How can a small helical protein grip a surface where nonpolar side chains, acidic groups and exposed backbone lie side by side, mostly on loops? Covering the nonpolar parts is favorable, but each polar group that loses its water needs a new partner. That is the problem posed by this site on a LIM zinc-binding domain-containing protein from Heteroderinae.

Target sequence: MSMNFGSGGTSPNAKCEICEAEVKPSEKLVVEKHTMHSKCFKCAFCDVKLSVGACAMEPYLLPRYGPLFFCTDHMLTPPAQKKEQIIKKGYKEKGKKRA

Starting minibinder, 75 residues: DEYDEEEYMIEQVIRFMARLIRQRNWREVRRFIRKFARRLASNRELRERLLDIFRESGNEELLDFFERELRRAAQ

Predicted starting complex, target first:
């Protein structure tokens, strides 16, 4: 029986807010109301795996890059430096343009 | 328009620590204090605001721990 509804249902759009690819239920993690692959829950600066009590999301990057999280080594880095690093690592702005 | 990287850093620390204290996550509070002890010791405003938060939490062991770590980092 197909029940639909919100974030589940027939919407196959559980989409990782980090990498923008589809997220299967077995890969899904929700942190601070943001859905992602569990493997994408890593410091955007240095790639160390994160735990919820030891990281922070950077609100300055949210509008253009989505909810990127940073470990305690990097969460206090100024937003401009965080942005510089994620661009160097190949993160793209959310939305368009990119193939 | 005008913003201060130091003020940004202070607000991030305070928000992070307040969240951990609300969750009673003393382990991560202590870990953060140890990791950043030198920076915390060198910034008077940040130190004073954290002291207020720790006093309000009622966790006297945490307050004592904080003061000891700052003293150690200042050596």
């Amino acid at each position: 029986m197909s029940m639909n509804f919100g974030s589940g249902g027939t919407s196959p759009n559980a989409k990782c807010e980090i990498c923008e690819a589809e997220v299967k239920p077995s890969e899904k993690l929700v942190v601070e109301k943001h859905t992602m692959h569990s493997k994408c829950f890593k410091c955007a600066f240095c790639d160390v795996k994160l735990s919820v009590g030891a990281c922070a999301m950077e609100p300055y990057l949210l509008p253009r890059y989505g909810p990127l999280f940073f470990c305690t080594d990097h969460m206090l880095t100024p937003p401009a430096q965080k942005k510089e690093q994620i661009i160097k690592k190949g993160y793209k702005e959310k939305g368009k343009k990119r193939a | 328009d005008e913003y201060d990287e130091e003020e940004y850093m202070i607000e991030q620390v305070i928000r992070f620590m307040a969240r951990l204290i609300r969750q009673r996550n003393w382990r991560e509070v202590r870990r953060f204090i140890r990791k950043f002890a030198r920076r915390l010791a060198s910034n008077r405003e940040l130190r004073e605001r954290l002291l207020d938060i720790f006093r309000e939490s009622g966790n006297e062991e945490l307050l004592d721990f904080f003061e000891r770590e700052l003293r150690r980092a200042a050596q």

All structures and binding effects here are computed predictions, not experimental results.

In the starting model, the binder faces the target with its first two helices. Helix 1 runs past target P79, L76 and M75 to the loop around target G53, while helix 2 meets target G53, T72, D73 and L76. Each round makes one or more mutations in the running best binder, initially the starting design, and they carry forward only if they improve on it.

## Round 1

Q: How does the F32Y variant compare with the running best in affinity?

A: It is predicted to fall far short. Binder F32, in helix 2, only grazes target T72, M75 and L76, yet with tyrosine the binder has no reliable placement. The added hydroxyl may be hard to accommodate beside this largely nonpolar patch.

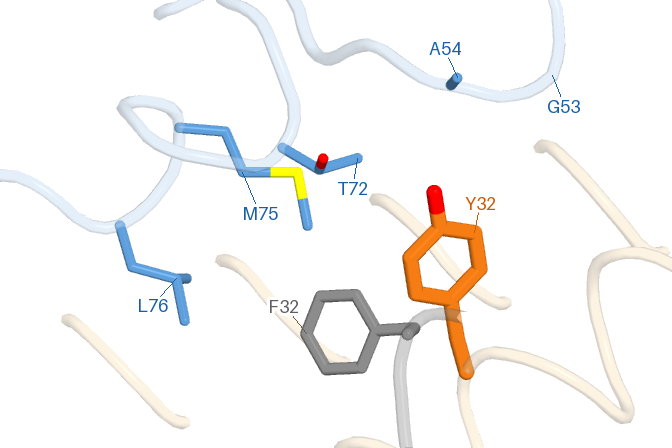
F32Y near target T72, M75 and L76, with the old side chain gray, the new one orange and target residues blue. Here and below, any dashes link polar atoms that lie close in one sampled model; the text counts only contacts that most of the models share.

## Round 2

Q: What does A74Q do to the strength of the complex?

A: Nothing notable, in the model. Neither alanine nor glutamine at this helix 4 position keeps contact with the target, which probably explains the indifference. The binder retains A74.

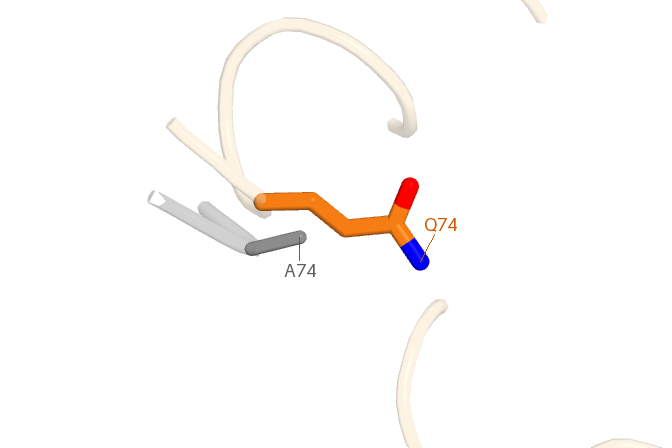
A74Q, with no target residue near enough to draw.

## Round 3

Q: In brief, what is the expected effect of K35S on binding?

A: It is expected to diminish binding greatly. Binder K35, in helix 2, lies against target T72, hydrogen bonds to it and forms a salt bridge with target D73. With serine, no dependable complex emerges. A short, neutral side chain presumably supplies neither the reach nor the charge.

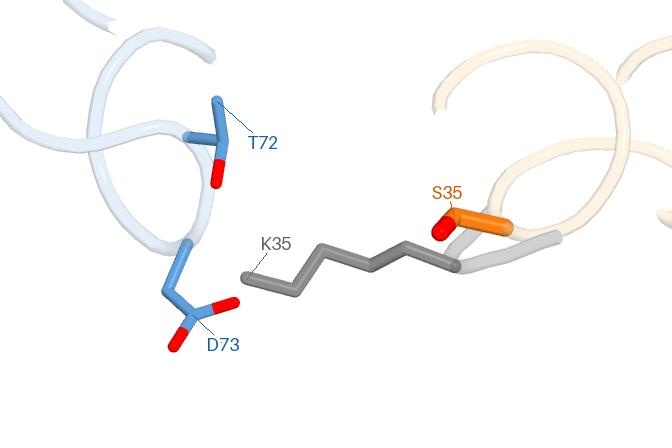
K35S beside target T72 and D73.

## Round 4

Q: Say we engineer K35N into the binder. Gain, loss, or no real change?

A: A large predicted loss. Asparagine can make hydrogen bonds, but the binder's placement again becomes uncertain. Together with serine, this suggests that polarity alone cannot replace a long, positive side chain facing target T72 and D73.

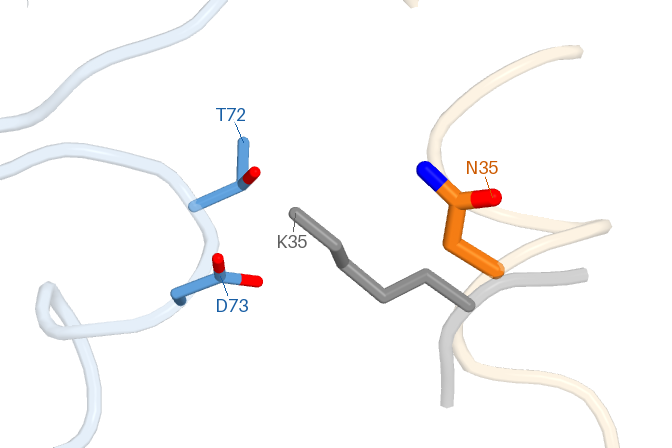
K35N beside target T72 and D73.

## Round 5

Q: What happens to binding with L20F and R39M together?

A: It is predicted to drop sharply. In helix 1, binder L20 rests on target G53, whereas F20 meets target T72 and M75 as the binder shifts. In helix 2, M39 loses arginine's faint contact with target L76.

Binder F16 gains contact with target A56 and L76, and binder R31 pairs with target D73, but binder K35 loses its hydrogen bond to target T72. The bulkier ring may force the shift, though neither mutation is tested alone.

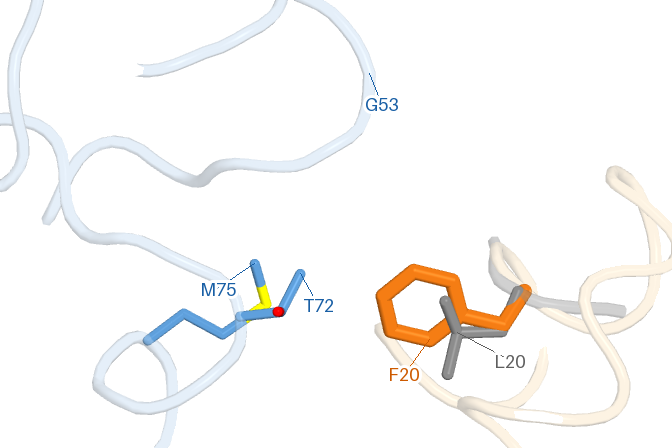
L20F with target G53, T72 and M75, the old binder overlaid on the new pose.

## Round 6

Q: How does the affinity of the Y3H variant compare with that of the running best?

A: It falls short in the prediction. Binder Y3, in a loop before helix 1, brushes target Y60, and histidine makes no lasting contact. So faint an interaction does not clearly explain the loss.

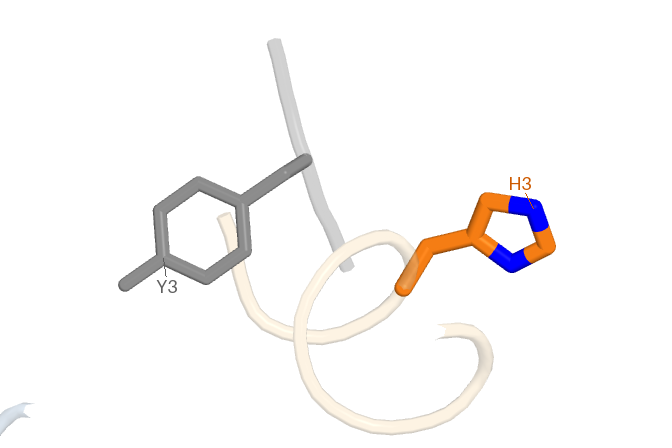
Y3H, the old binder overlaid on the new pose, with no target residue near enough to draw.

## Round 7

Q: What do F16M, R19Y and F32H do to the strength of the complex?

A: They greatly weaken the modelled complex. In helix 1, M16 keeps phenylalanine's contact with target M75 and adds target T72. Binder Y19 lies against target G53 and A54, giving up arginine's hydrogen bonds to the backbone of target V52 and C55. Binder H32 hydrogen bonds to the backbone of target T72, which F32 only skimmed. These new contacts belong to a different binding arrangement, and the loss cannot be assigned to one mutation.

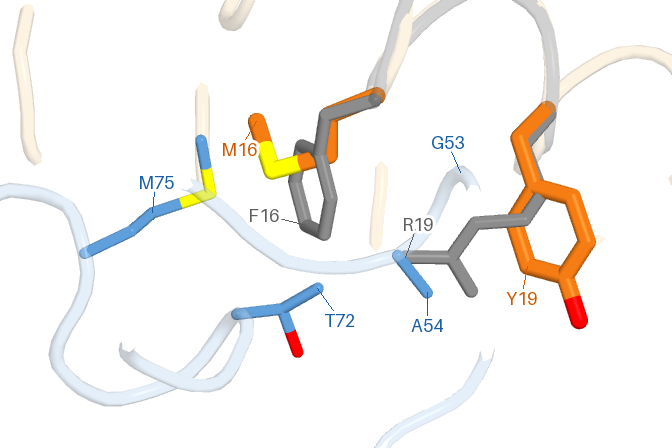
F16M and R19Y with target G53, A54, T72 and M75, the old binder overlaid on the new pose.

## Round 8

Q: What is the expected effect of R19Y alone?

A: It is expected to diminish binding. The hydrogen bonds from binder R19 to the backbone of target V52 and C55 give way to glancing contact with target V52 and G53. Arginine can donate to several backbone carbonyls at once, a job for which tyrosine's lone hydroxyl seems poorly suited.

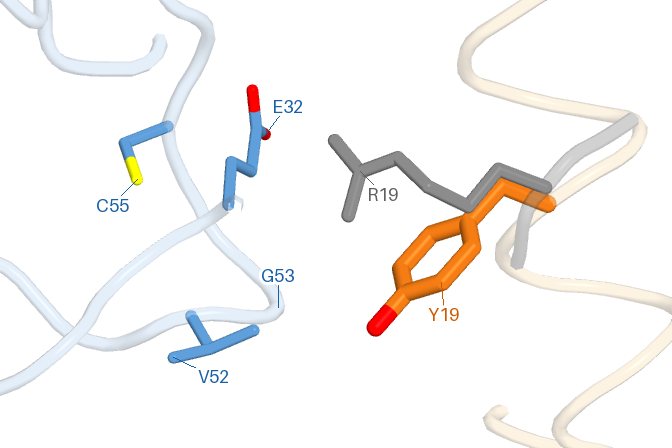
R19Y near target E32, V52, G53 and C55.

## Round 9

Q: Say we introduce M9K, N25R and S42G. Gain, loss, or no real change?

A: A predicted gain, and all three enter the running best. In the loop after helix 1, binder N25 scarcely reaches target G53, while R25 settles against target V52. In helix 1, K9 has less contact with target L76 than methionine had. Binder position 42, in helix 2, has no lasting target contact either way. Arginine's longer reach is a plausible source of the gain, but it is not isolated.

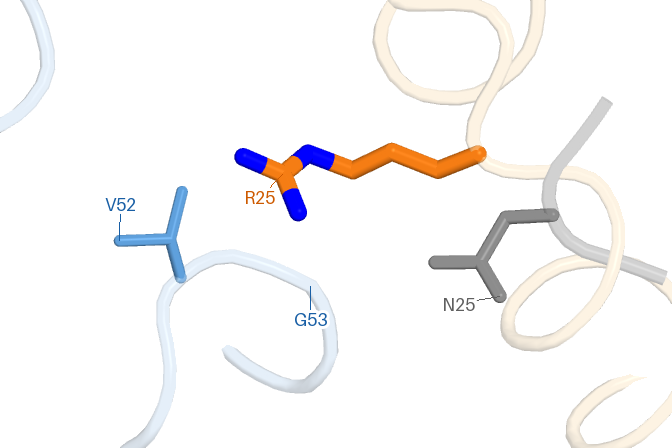
N25R beside target V52 and G53.

## Round 10

Q: What happens to binding in the Q12F variant?

A: It is predicted to rise, and F12 joins the running best. Binder Q12, in helix 1, contacts only target L76, whereas phenylalanine spreads across target A56, E58, P59, M75 and L76. The broad ring probably buries nonpolar surface that glutamine left uncovered.

Meanwhile, binder Y8 trades a hydrogen bond to target K82 for one to the backbone of target Y60. Binder F36 picks up contact with target L76, and binder F16 loses contact with target C55.

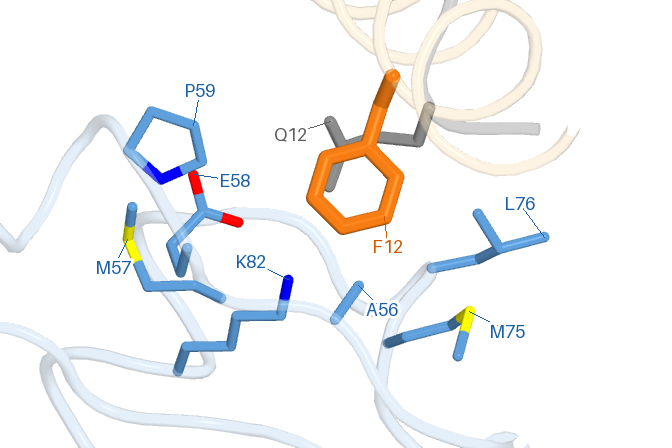
Q12F among target A56, E58, P59, M75 and L76.

## Round 11

Q: How does a variant with R19P, Q23M and F32I compare with the running best?

A: Its predicted affinity falls far short. Before the change, binder R19 forms a salt bridge with target E32 as well as its backbone hydrogen bonds. Binder Q23, in helix 1, grazes target V52, and binder F32 grazes target M75 and L76. Afterward, the binder cannot be placed reliably. Proline lacks arginine's donors and tends to disrupt helices, making it a likely contributor, though the other mutations may matter too.

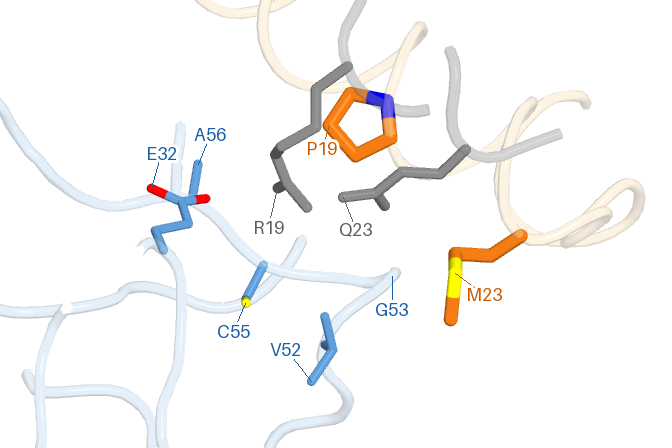
R19P and Q23M near target E32, V52 and C55.

## Round 12

Q: What do E28N and R38K do to the strength of the complex?

A: They strengthen it in the model, and both helix 2 mutations carry forward. Binder N28 keeps glutamate's contact with target G53 and adds a hydrogen bond to its backbone. Binder position 38 engages the target in neither form. An amide can donate a hydrogen bond where a carboxylate cannot, so E28N offers a possible explanation, although the pair is only tested together.

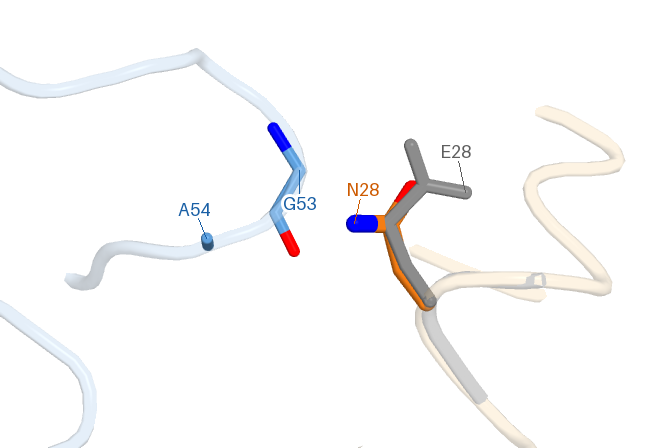
E28N beside target G53 and A54.

## Round 13

Q: Briefly, what effect should we expect from Q23Y?

A: It is expected to diminish binding. Tyrosine loses the light contact between binder Q23 and target V52. Binder Y3 gains contact with target P79, but binder R19 and Y8 lose their hydrogen bonds to the backbone of target V52 and Y60, respectively. A bulky ring one turn from R19 may disturb the seating of helix 1.

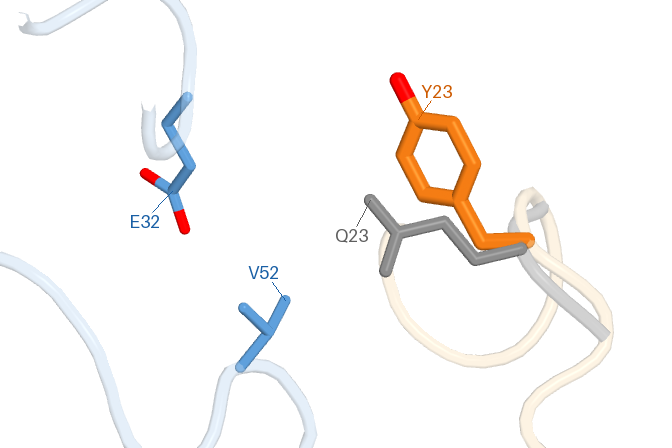
Q23Y near target E32 and V52.

## Round 14

Q: Say we build V13S into the binder. Gain, loss, or no real change?

A: A large computed loss. Binder V13, in helix 1, sits against target L76, which serine hardly reaches. Binder Y8 and F12 also lose their packing against target E58, and Y8 its hydrogen bond to target Y60. The small nonpolar contact seems to help hold the neighboring rings in place.

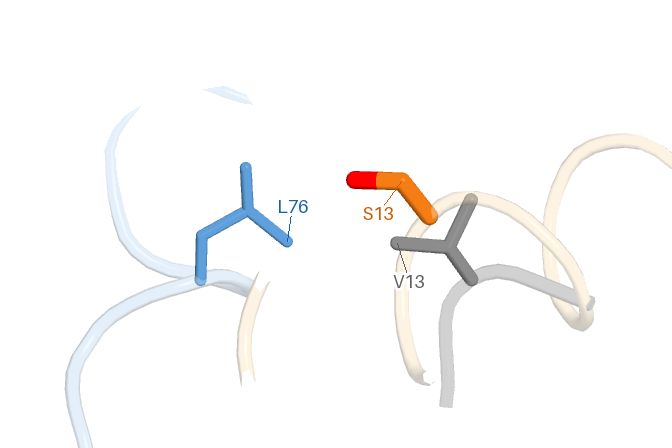
V13S beside target L76.

## Round 15

Q: What happens to binding with F12V, N28Q and K35N?

A: It is predicted to fall steeply. Binder V12 still meets target M75 and L76 but gives up target A56, E58 and P59. Binder Q28 touches target G53 without the hydrogen bond, and binder N35 loses target T72 and the salt bridge to target D73. Among other rearrangements, binder Y8 loses its bond to target Y60. Each mutation removes an interaction, but K35N alone was already very costly in round 4, so the others' shares are unclear.

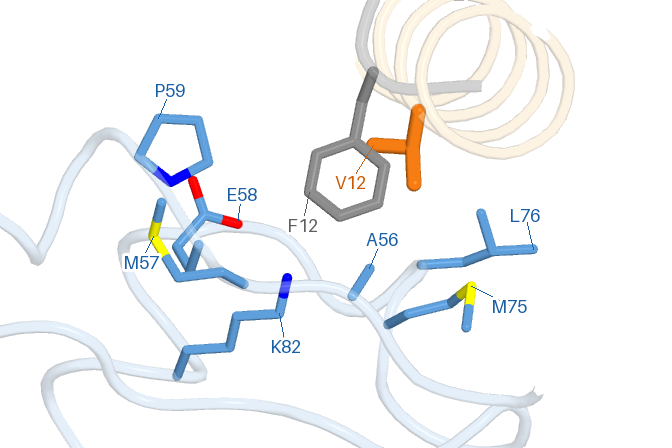
F12V among target A56, E58, P59, M75 and L76.

## Round 16

Q: How does the L40M variant compare with the running best in affinity?

A: It is predicted to match it closely. Neither side chain at this helix 2 position holds a target contact, and both are nonpolar and similar in size. Binder Y3 gains contact with target P79 without evident benefit, and L40 stays.

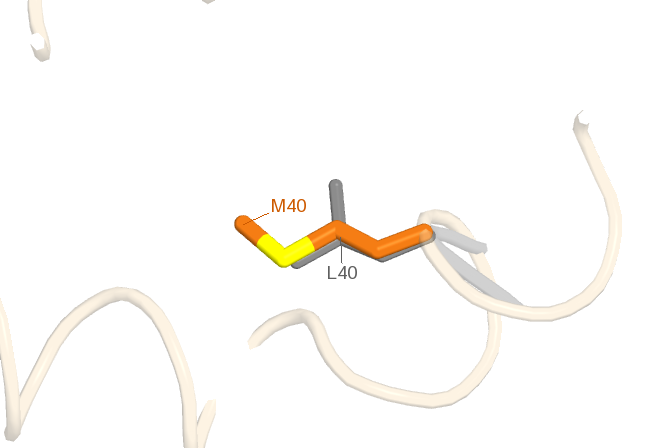
L40M, with no target residue near enough to draw.

## Round 17

Q: What do R25Q, F36M and R39L do to the strength of the complex?

A: They are predicted to weaken it greatly. Binder Q25 gives up target V52 and only skims target G53. In helix 2, M36 still rests on target L76, and L39 brushes that residue as arginine did. Binder Y8 and N28 lose their hydrogen bonds to the target backbone, and binder F12 loses target E58. This suggests a loosening across the interface that cannot be traced to one mutation.

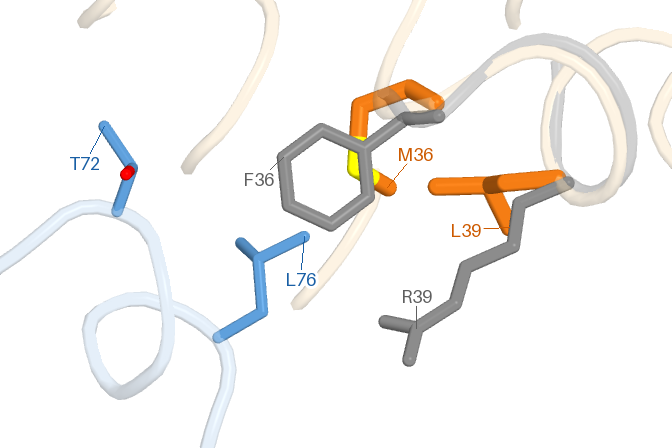
F36M and R39L near target T72 and L76.

## What the target wants

The overall best is the design from round 12, carrying M9K, Q12F, N25R, E28N, R38K and S42G. It is predicted to bind far better than the start, with a confidently modelled interface.

Final sequence: DEYDEEEYKIEFVIRFMARLIRQRRWRNVRRFIRKFAKRLAGNRELRERLLDIFRESGNEELLDFFERELRRAAQ

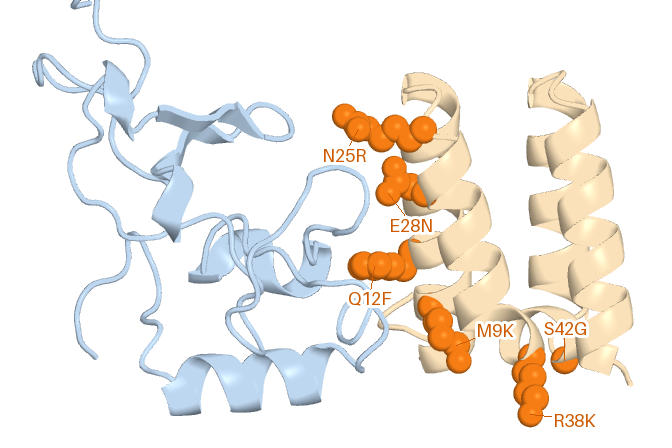
The final complex, with the target pale blue, the binder pale orange and side chains that differ from the start as orange spheres.

The predictions favor a nonpolar center over target M75 and L76, formed by binder F12, V13, F16 and F36. The clearest evidence is for a broad ring at position 12, reaching toward target A56, E58 and P59, and a nonpolar side chain at 13. Binder position 32 does best as phenylalanine among the residues tried, despite its light contacts.

Around that center, they favor polar side chains with specific partners. Binder R19 serves target E32 and the backbone of target V52 and C55, binder K35 pairs with target D73, and binder Y8 bonds to target E58 and the backbone of target Y60. Binder L20, R25 and N28 cover the loop at target V52 and G53, though their support comes only from combined mutations, and Y8 is never varied.

The predictions argue against short, neutral side chains at binder position 35, serine at 13, histidine at 3, and tyrosine at 19, 23 or 32. They also disfavor the variants that gain contacts while moving the binder and giving up established hydrogen bonds.